# Side-chain substitutions in a minibinder against an Fe2+/Zn2+ uptake regulator

The target, an Fe2+/Zn2+ uptake regulation protein from Bacillota, has the sequence: MRPSSYNTKQGEAVLSYIASLQGKHVTVEQIAAHFEKEEINIGVTTIYRHLDKLVAGGEVRKYIIDGVAGACYQYAADEPEPDRDHFHLKCESCGQLYHLQCDMLDELARHVAQEHDFQINPMKTVFYGKCEACLHND

The starting design, a 72-residue minibinder, is: SRREREEEREEFRRLIRYFIEDAEYMLDRLEYIIKEGRDPEELRDIMDELQRDAEYLLEKVEEFIRRRRERQ

Modelled complex:
């Protein structure tokens, strides 16, 4: 398969967008919606293909979160410790996913393990609610 | 598990659907390029993209078949 400047530009655009999100998680559907708004011709299958390459190259992290359809992705440089326990927040209004790293939640997980003999799985724990923008959005 | 198998089937269905939609869009674009007399190199770019997406889909088809065989 010979490389083409068109395919390389598409991959660079996907990575550049993900990198601009300052650590926020994004789904393929959200990436596709972004490019549609920008009038950039890139199909959903093509986005999947570039994401798989970026994940294999270590530039993007892929997460499968229980209760969220499909996978979400994050710029790897914004998460230097990917094996560290993280909880997720999902905005029910806009669909945006955030990772949450909080000492209080770490203490809660430790308490549950110590006092209730149950080990919480952070990758399967999602708090649903509304983000700041959606709470104040007209 | 049964839940895991259901999730794999649904993911695979979505991937197939997305490919069909993308392919239909790319074919419409080929027709448009010809009608408007645009640069023929645009035809090559679209066909190259379709080829890469089809090869990607084939990889996922083979992966899906392999997973089902391993569970039987």
């Amino acid at each position: 398969m010979r490389p083409s400047s068109y395919n390389t530009k598409q991959g660079e655009a996907v990575l550049s967008y993900i990198a601009s999100l300052q650590g926020k998680h994004v789904t393929v559907e959200q990436i596709a919606a972004h490019f549609e708004k920008e009038e950039i011709n890139i199909g959903v299958t093509t986005i999947y293909r570039h994401l798989d390459k970026l994940v294999a190259g270590g530039e993007v992290r892929k997460y499968i979160i229980d209760g969220v359809a499909g996978a979400c992705y994050q710029y790897a440089a914004d998460e230097p410790e990917p094996d560290r326990d993280h909880f997720h927040l999902k905005c029910e209004s806009c669909g945006q996913l955030y990772h949450l790293q909080c000492d209080m939640l770490d203490e809660l997980a430790r308490h549950v393990a110590q006092e209730h003999d149950f080990q919480i799985n952070p990758m399967k724990t999602v708090f649903y609610g509304k983000c700041e923008a959606c709470l104040h959005n007209d | 598990s049964r839940r895991e198998r259901e999730e794999e089937r649904e993911e695979f269905r979505r991937l197939i659907r997305y490919f069909i939609e993308d392919a239909e869009y790319m074919l419409d674009r080929l027709e448009y390029i010809i009608k408007e007399g645009r640069d023929p190199e645009e035809l090559r770019d679209i066909m190259d993209e379709l080829q890469r997406d089809a090869e990607y889909l084939l990889e996922k088809v083979e992966e899906f078949i392999r997973r089902r065989r391993e569970r039987q």

The site comprises the target's N-terminal segment, the loop from Asn41 to Gly43, and the following helix, which presents Val44, Thr45, Thr46, Tyr48, Arg49 and Asp52. Two binder helices lie against it. Every structure here, and every gain, loss or lack of change, is computed rather than measured. Each mutant is made from and compared with the working design, the best so far. All substitutions are in the binder.

## 1. Positions 29, 53 and 56

Given Arg29→Ser/Asp53→Leu/Tyr56→Ile, the binder is predicted to bind much worse. No reliable pose emerges. In the starting design, Asp53 on the second helix hydrogen-bonds to target Thr46 and forms a salt bridge with target Arg49, while Tyr56 lies against target Tyr48, Arg49 and Asp52. Losing both the carboxylate and the ring probably matters more than losing peripheral Arg29.

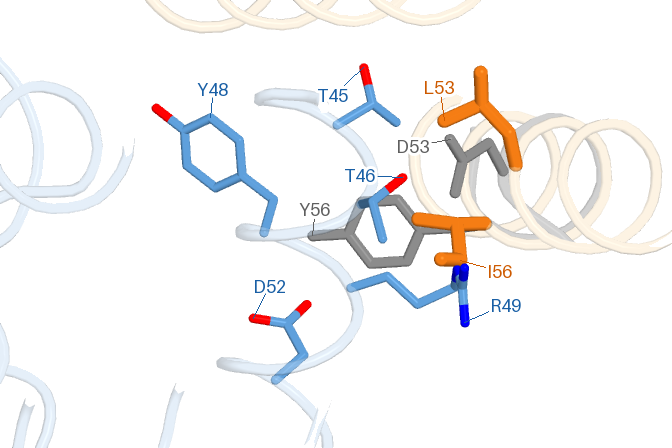
Tyr56→Ile and Asp53→Leu laid onto the earlier pose, with old side chains gray, new ones orange, and target Thr45, Thr46, Tyr48, Arg49 and Asp52 blue. In every panel, a dashed line is a polar contact in that particular model; only those that persist from model to model count as bonds in the text.

## 2. Positions 25, 49 and 56

With Tyr25→Met/Glu49→Thr/Tyr56→His, predicted binding goes down. The original side chains hydrogen-bond to target Asn41, Thr46 and Asp52, respectively. Histidine offers a smaller, more polar ring at 56, but the mutant's placement is uncertain and the cause cannot be isolated.

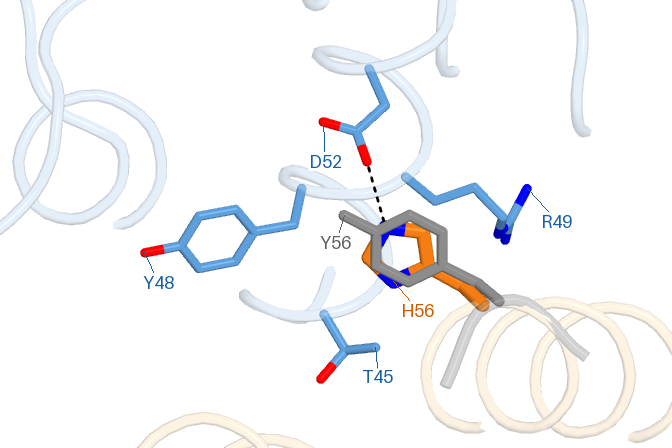
Tyr56→His beside target Tyr48, Arg49 and Asp52.

## 3. Positions 7 and 52

Glu7→Phe/Arg52→Leu makes essentially no predicted difference. Leu52 still rests on target Asn7 and Arg49, but gives up arginine's packing on target Met1 and its hydrogen bond to the target Arg2 backbone. Relief of repulsion from target Arg49 and Lys53 may compensate, as may the new contact of Phe7 with target Ile64.

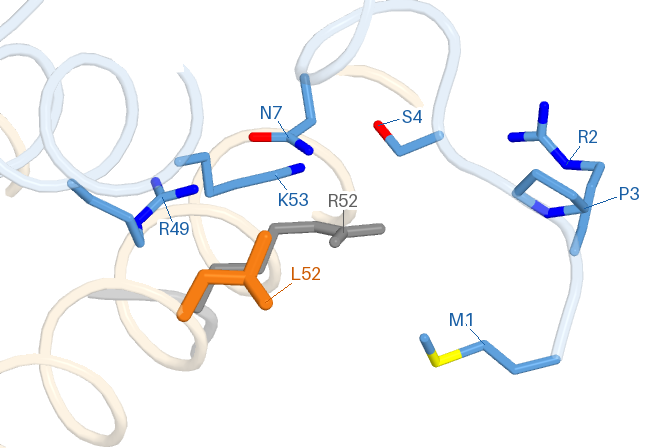
Arg52→Leu near target Met1, Arg2, Asn7, Arg49 and Lys53.

## 4. Positions 7, 18 and 53

A binder carrying Glu7→Leu/Tyr18→Trp/Asp53→Tyr is expected to bind far more weakly. Tyr18, on the first helix, sits against target Val44 and Tyr48, where tryptophan may be too bulky, and tyrosine at 53 cannot reproduce the salt bridge. Both explanations are inferences, since the complex is not modelled with confidence.

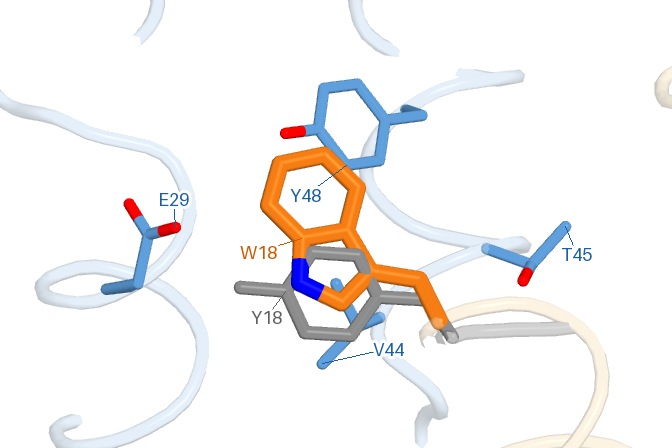
Tyr18→Trp laid onto the earlier pose, near target Val44, Thr45 and Tyr48.

## 5. Positions 14, 26 and 44

Under Arg14→Ser/Met26→Gln/Arg44→Glu, computed binding stays put. The original residues at 14 and 26 only graze the target, and their replacements make no steady contact. Glu44 lies against target Arg2, removing a like-charge pairing, while binder Arg52 loses contact with target Met1. These changes may be minor or may cancel.

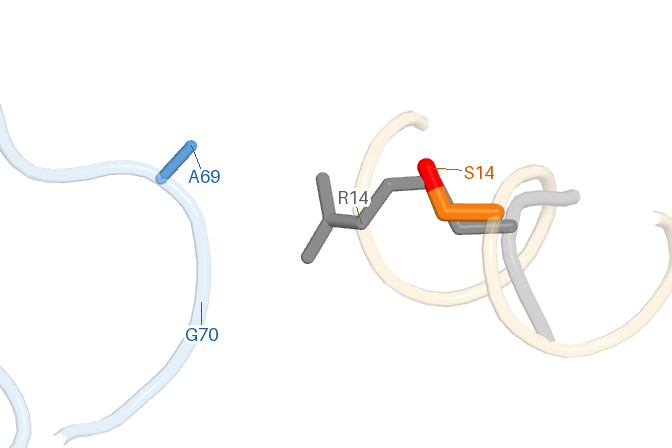
Arg14→Ser beside target Ala69 and Gly70.

## 6. Positions 7, 22 and 45

Glu7→Gln/Asp22→Gln/Asp45→Glu gives a weaker predicted binder. Asp22 hydrogen-bonds to the backbone of target Val44 and Thr45 and to the Thr45 side chain. A short carboxylate suits the exposed amides at the start of a helix, so longer, neutral glutamine is a plausible cause. Lengthening Asp45, against target Tyr6, may contribute; the pose is too uncertain to tell.

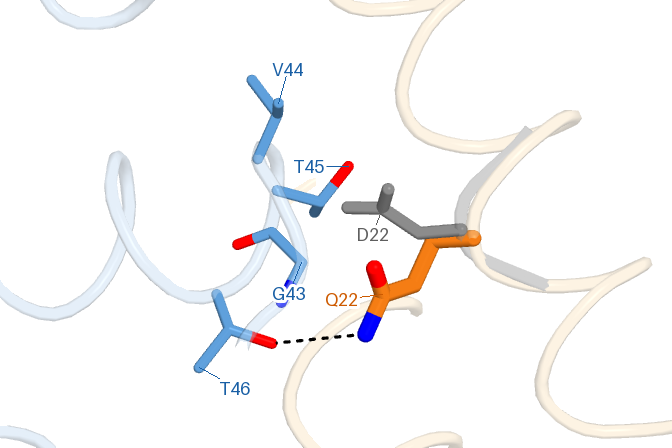
Asp22→Gln beside target Gly43, Val44, Thr45 and Thr46.

## 7. Positions 18, 52 and 60

If the binder receives Tyr18→Phe/Arg52→Phe/Lys60→Met, it is predicted to bind less well. No dependable arrangement is found. Methionine cannot keep the salt bridge from Lys60 to target Asp52, and position 18 loses its hydroxyl. The earlier tolerance of leucine at 52 need not extend to a rigid ring.

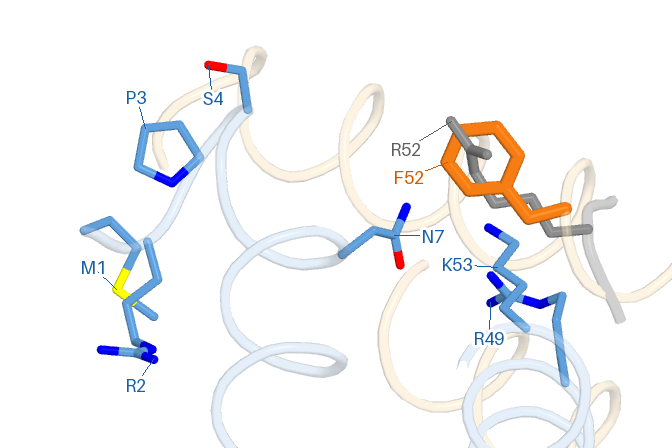
Arg52→Phe near target Met1, Arg2, Asn7 and Arg49.

## 8. Positions 15 and 19

Making Leu15→Ile/Phe19→Asn lowers predicted binding and leaves the pose in doubt. Leu15 leans on target Tyr48, and Phe19 hydrogen-bonds to target Thr45 through its backbone. Asparagine retains that backbone, so the loss may instead reflect poorer hydrophobic packing or the lower helix propensity of both replacements.

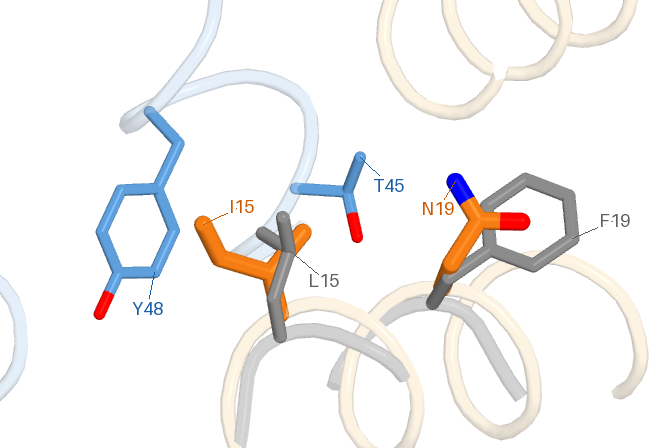
Leu15→Ile and Phe19→Asn beside target Thr45 and Tyr48.

## 9. Positions 3, 18, 55 and 56

Arg3→Glu/Tyr18→Lys/Glu55→Lys/Tyr56→Ser yields a much poorer binder in prediction. Arg3 and Glu55 have little or no target contact, whereas both tyrosines lie against target Tyr48. Removing the rings from both helices at once probably explains why no convincing complex forms.

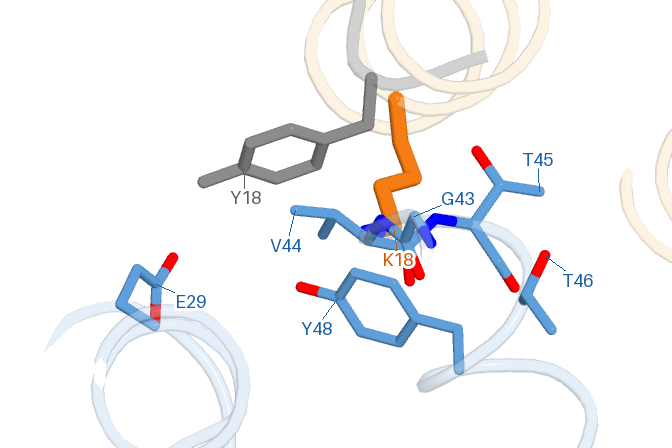
Tyr18→Lys laid onto the earlier pose, near target Glu29, Val44, Thr45 and Tyr48.

## 10. Positions 15, 45 and 55

Given Leu15→Val/Asp45→Phe/Glu55→Val, the binder is expected to bind worse. Valine shortens the reach from position 15 toward target Tyr48 and is a poor helix former at either position. Phenylalanine could in principle stack on target Tyr6, but no trustworthy pose supports this.

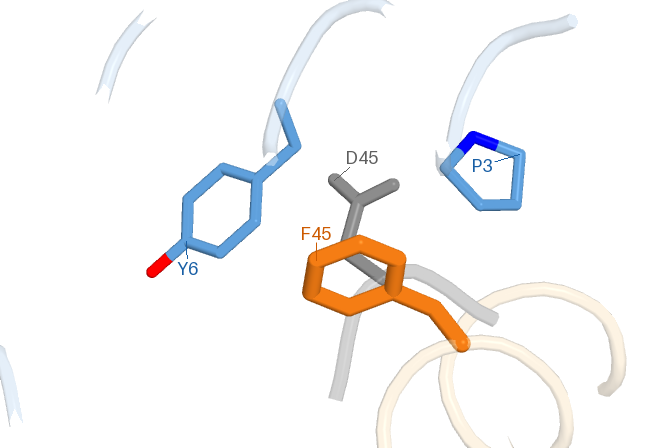
Asp45→Phe beside target Pro3 and Tyr6.

## 11. Positions 45, 53 and 55

With Asp45→Leu/Asp53→Gly/Glu55→Lys, modelled binding falls. Glycine removes the side chain that engages target Thr45, Thr46 and Arg49, and may loosen the helix. The binder's position becomes uncertain, as in the other mutants lacking Asp53, though the accompanying substitutions could share responsibility.

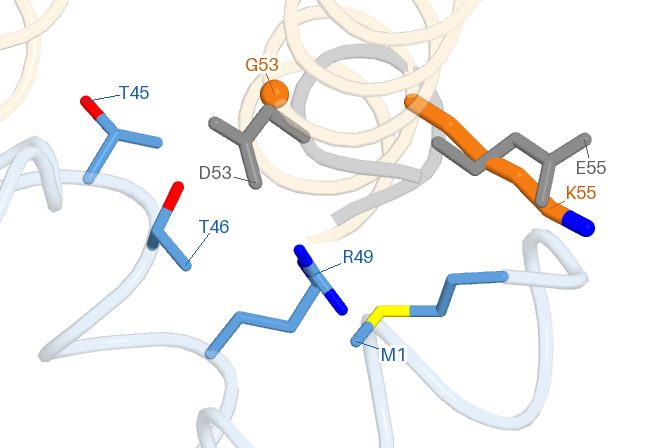
Asp53→Gly and Glu55→Lys with target Met1, Thr45, Thr46 and Arg49.

## 12. Positions 41, 49 and 56

Glu41→Gln/Glu49→Thr/Tyr56→Phe produces a much stronger predicted binder, which becomes the working design. Phe56 keeps the packing on target Tyr48, Arg49 and Asp52 without tyrosine's hydrogen bond, suggesting that the ring matters more than the hydroxyl. Thr49 gives up glutamate's bond to target Thr46 and only brushes the surface, while Gln41 makes no steady contact.

The contacts do not explain so large a gain. Thr49 also occurs in the second mutant, so it does not ensure improvement.

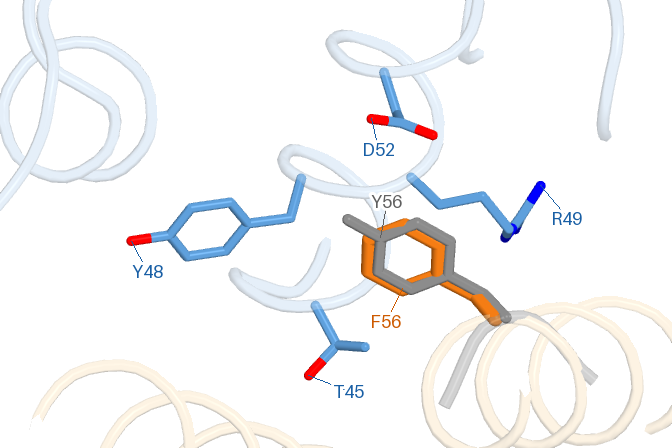
Tyr56→Phe beside target Tyr48, Arg49 and Asp52.

## 13. Positions 19, 45, 48 and 53

A binder with Phe19→Leu/Asp45→Glu/Asp48→Asn/Asp53→Tyr is predicted to bind far worse. Asp48 now makes only glancing contact with target Ser4 and Asn7, so Asp53 is the stronger suspect: tyrosine again puts a bulky neutral group where a carboxylate meets target Arg49. No secure pose is available to confirm this.

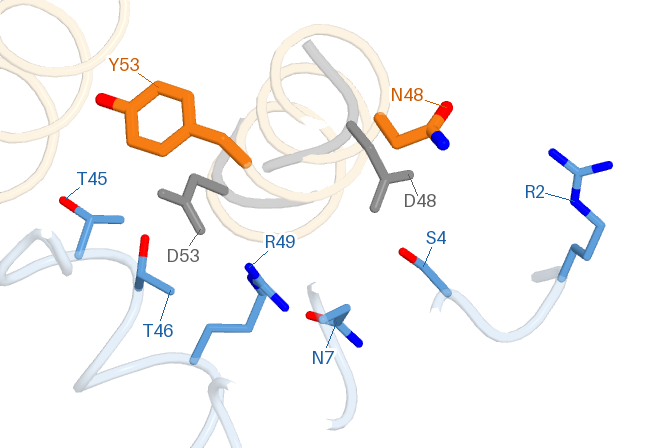
Asp53→Tyr and Asp48→Asn laid onto the earlier pose, near target Ser4, Asn7, Thr46 and Arg49.

## 14. Positions 14, 55, 56 and 60

Under Arg14→Met/Glu55→Asn/Phe56→Val/Lys60→Ser, predicted binding drops sharply and the docking becomes unreliable. Positions 14 and 55 are marginal to the interface. Valine, however, probably cannot cover the surface that Phe56 does, and serine abolishes the neighbouring salt bridge to target Asp52.

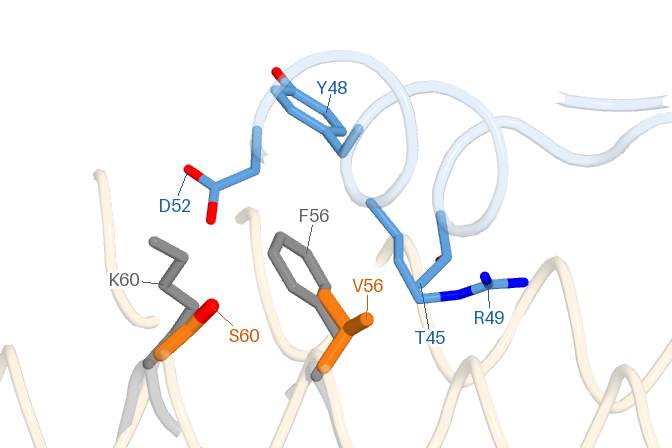
Phe56→Val and Lys60→Ser laid onto the earlier pose, near target Tyr48, Arg49 and Asp52.

## 15. Positions 25, 26, 44 and 45

Tyr25→Asn/Met26→Tyr/Arg44→Glu/Asp45→Asn gives a better predicted binder and is carried forward. Where Met26 has no steady contact, Tyr26 hydrogen-bonds to the target Gly43 backbone and to target Thr46, plausibly outweighing the lost bond from Tyr25 to target Asn41. Asn45 stays against target Tyr6, and Glu44 makes no lasting contact.

Elsewhere, binder Phe19 and Arg29 settle against target Thr45 and Asn41, respectively, and binder Thr49 bonds to target Gln10. No single substitution can be credited.

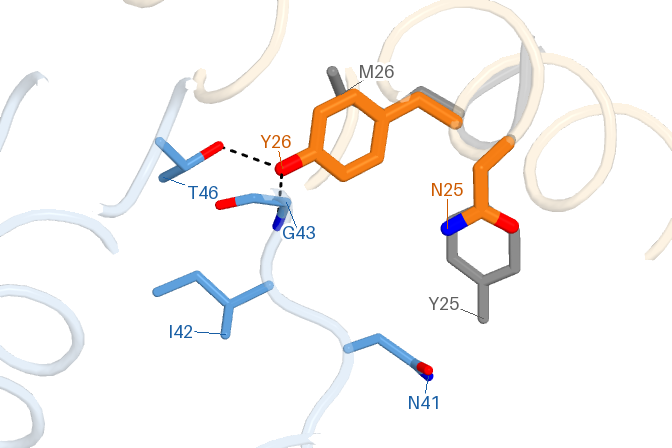
Met26→Tyr and Tyr25→Asn near target Asn41, Gly43 and Thr46.

## 16. Positions 15, 29 and 56

If given Leu15→Phe/Arg29→Ser/Phe56→Met, the binder is expected to bind more weakly. Phe15 still meets target Tyr48, and Ser29 trades packing on target Asn41 for a hydrogen bond. Met56 keeps target Tyr48 and Arg49 but exchanges contact with target Asp52 for Thr45, and binder Thr49 loses its bond to target Gln10. A flexible chain may fill position 56 less well than a flat ring.

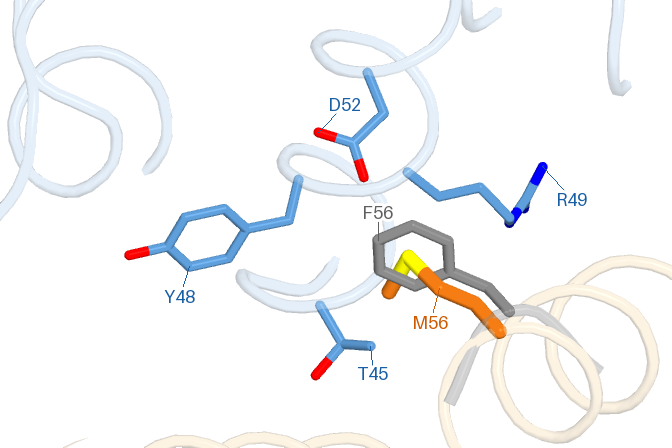
Phe56→Met beside target Thr45, Tyr48, Arg49 and Asp52.

## 17. Positions 21 and 59

With Glu21→Arg/Glu59→Arg, computed binding goes up, and this mutant becomes the working design. Neither position, one on each helix, touches the target steadily before or after. The contacts therefore offer no explanation, although reducing the binder's negative charge might alter its stability or longer-range electrostatics.

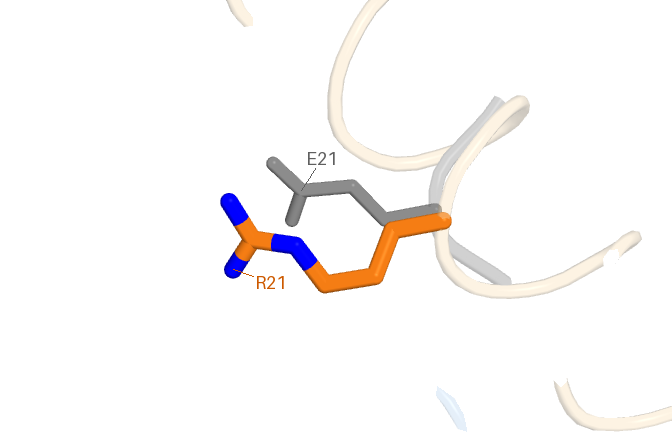
Glu21→Arg, with no target residue close enough to be drawn.

## 18. Positions 15, 45, 49 and 60

Leu15→Met/Asn45→Ser/Thr49→Tyr/Lys60→His makes a far weaker predicted binder, whose placement is unresolved. Thr49 sits against target Thr46, where tyrosine may not fit. Serine offers less surface to target Tyr6, and histidine, short and mostly neutral, is unlikely to keep the salt bridge to target Asp52. Leu15 by now makes only slight contact.

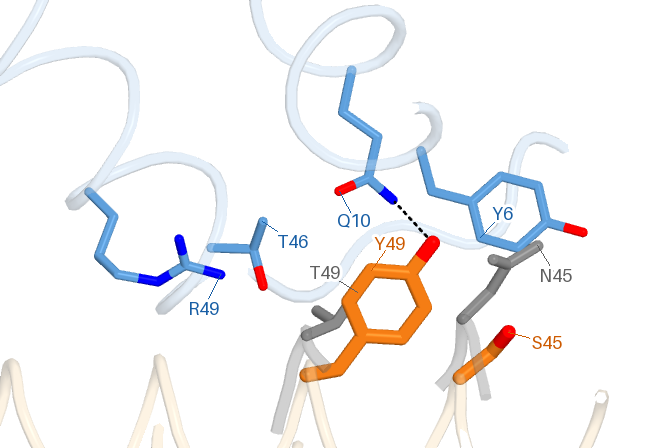
Thr49→Tyr and Asn45→Ser near target Tyr6, Gln10, Thr46 and Arg49.

## The final design and what the predictions favor

The best design overall is the seventeenth mutant: SRREREEEREEFRRLIRYFIRDAENYLDRLEYIIKEGRDPQELENIMDTLQRDAEFLLRKVEEFIRRRRERQ

It combines Glu41→Gln/Glu49→Thr/Tyr56→Phe, Tyr25→Asn/Met26→Tyr/Arg44→Glu/Asp45→Asn and Glu21→Arg/Glu59→Arg. Its interface is confidently modelled, and it is predicted to bind far better than the starting design.

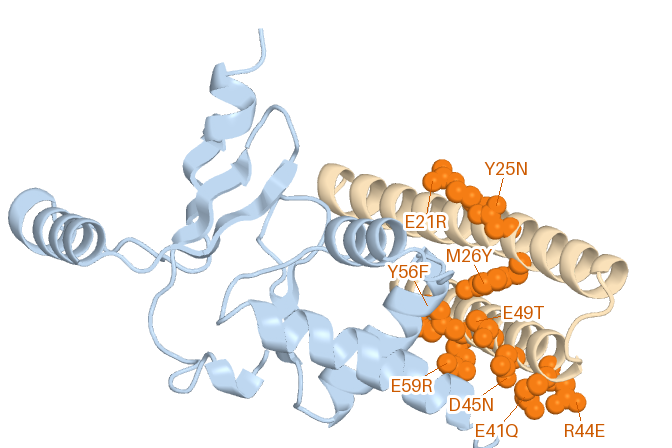
The final complex, with the target pale blue, the binder pale orange, and side chains that differ from the start as orange spheres.

The predictions favor a binder that surrounds the target helix beginning at Val44 with short acids and aromatic rings. Asp22 caps that helix, Asp53 engages target Thr46 and Arg49, and Lys60 pairs with target Asp52. Tyr18 and Phe56 pack against target Tyr48, with Tyr18 also bonding to target Glu29. Phe19 covers target Thr45, and Tyr26 bonds to target Gly43 and Thr46.

Toward the target's N-terminus, the favored design has compact polar residues, Asn45 and Thr49, while Asp48 and Gln51 hydrogen-bond to target Ser4 and Arg2. Position 52 appears to accept arginine or leucine.

The predictions argue against replacing Leu15, Tyr18, Phe19, Asp22, Asp53 or Lys60, putting large hydrophobic groups at 45 or 49, or using anything tested at 56 other than phenylalanine or tyrosine. Because every mutant carries several substitutions, these preferences are inferred from combinations, and are best supported where the pattern recurs, as at 53 and 56.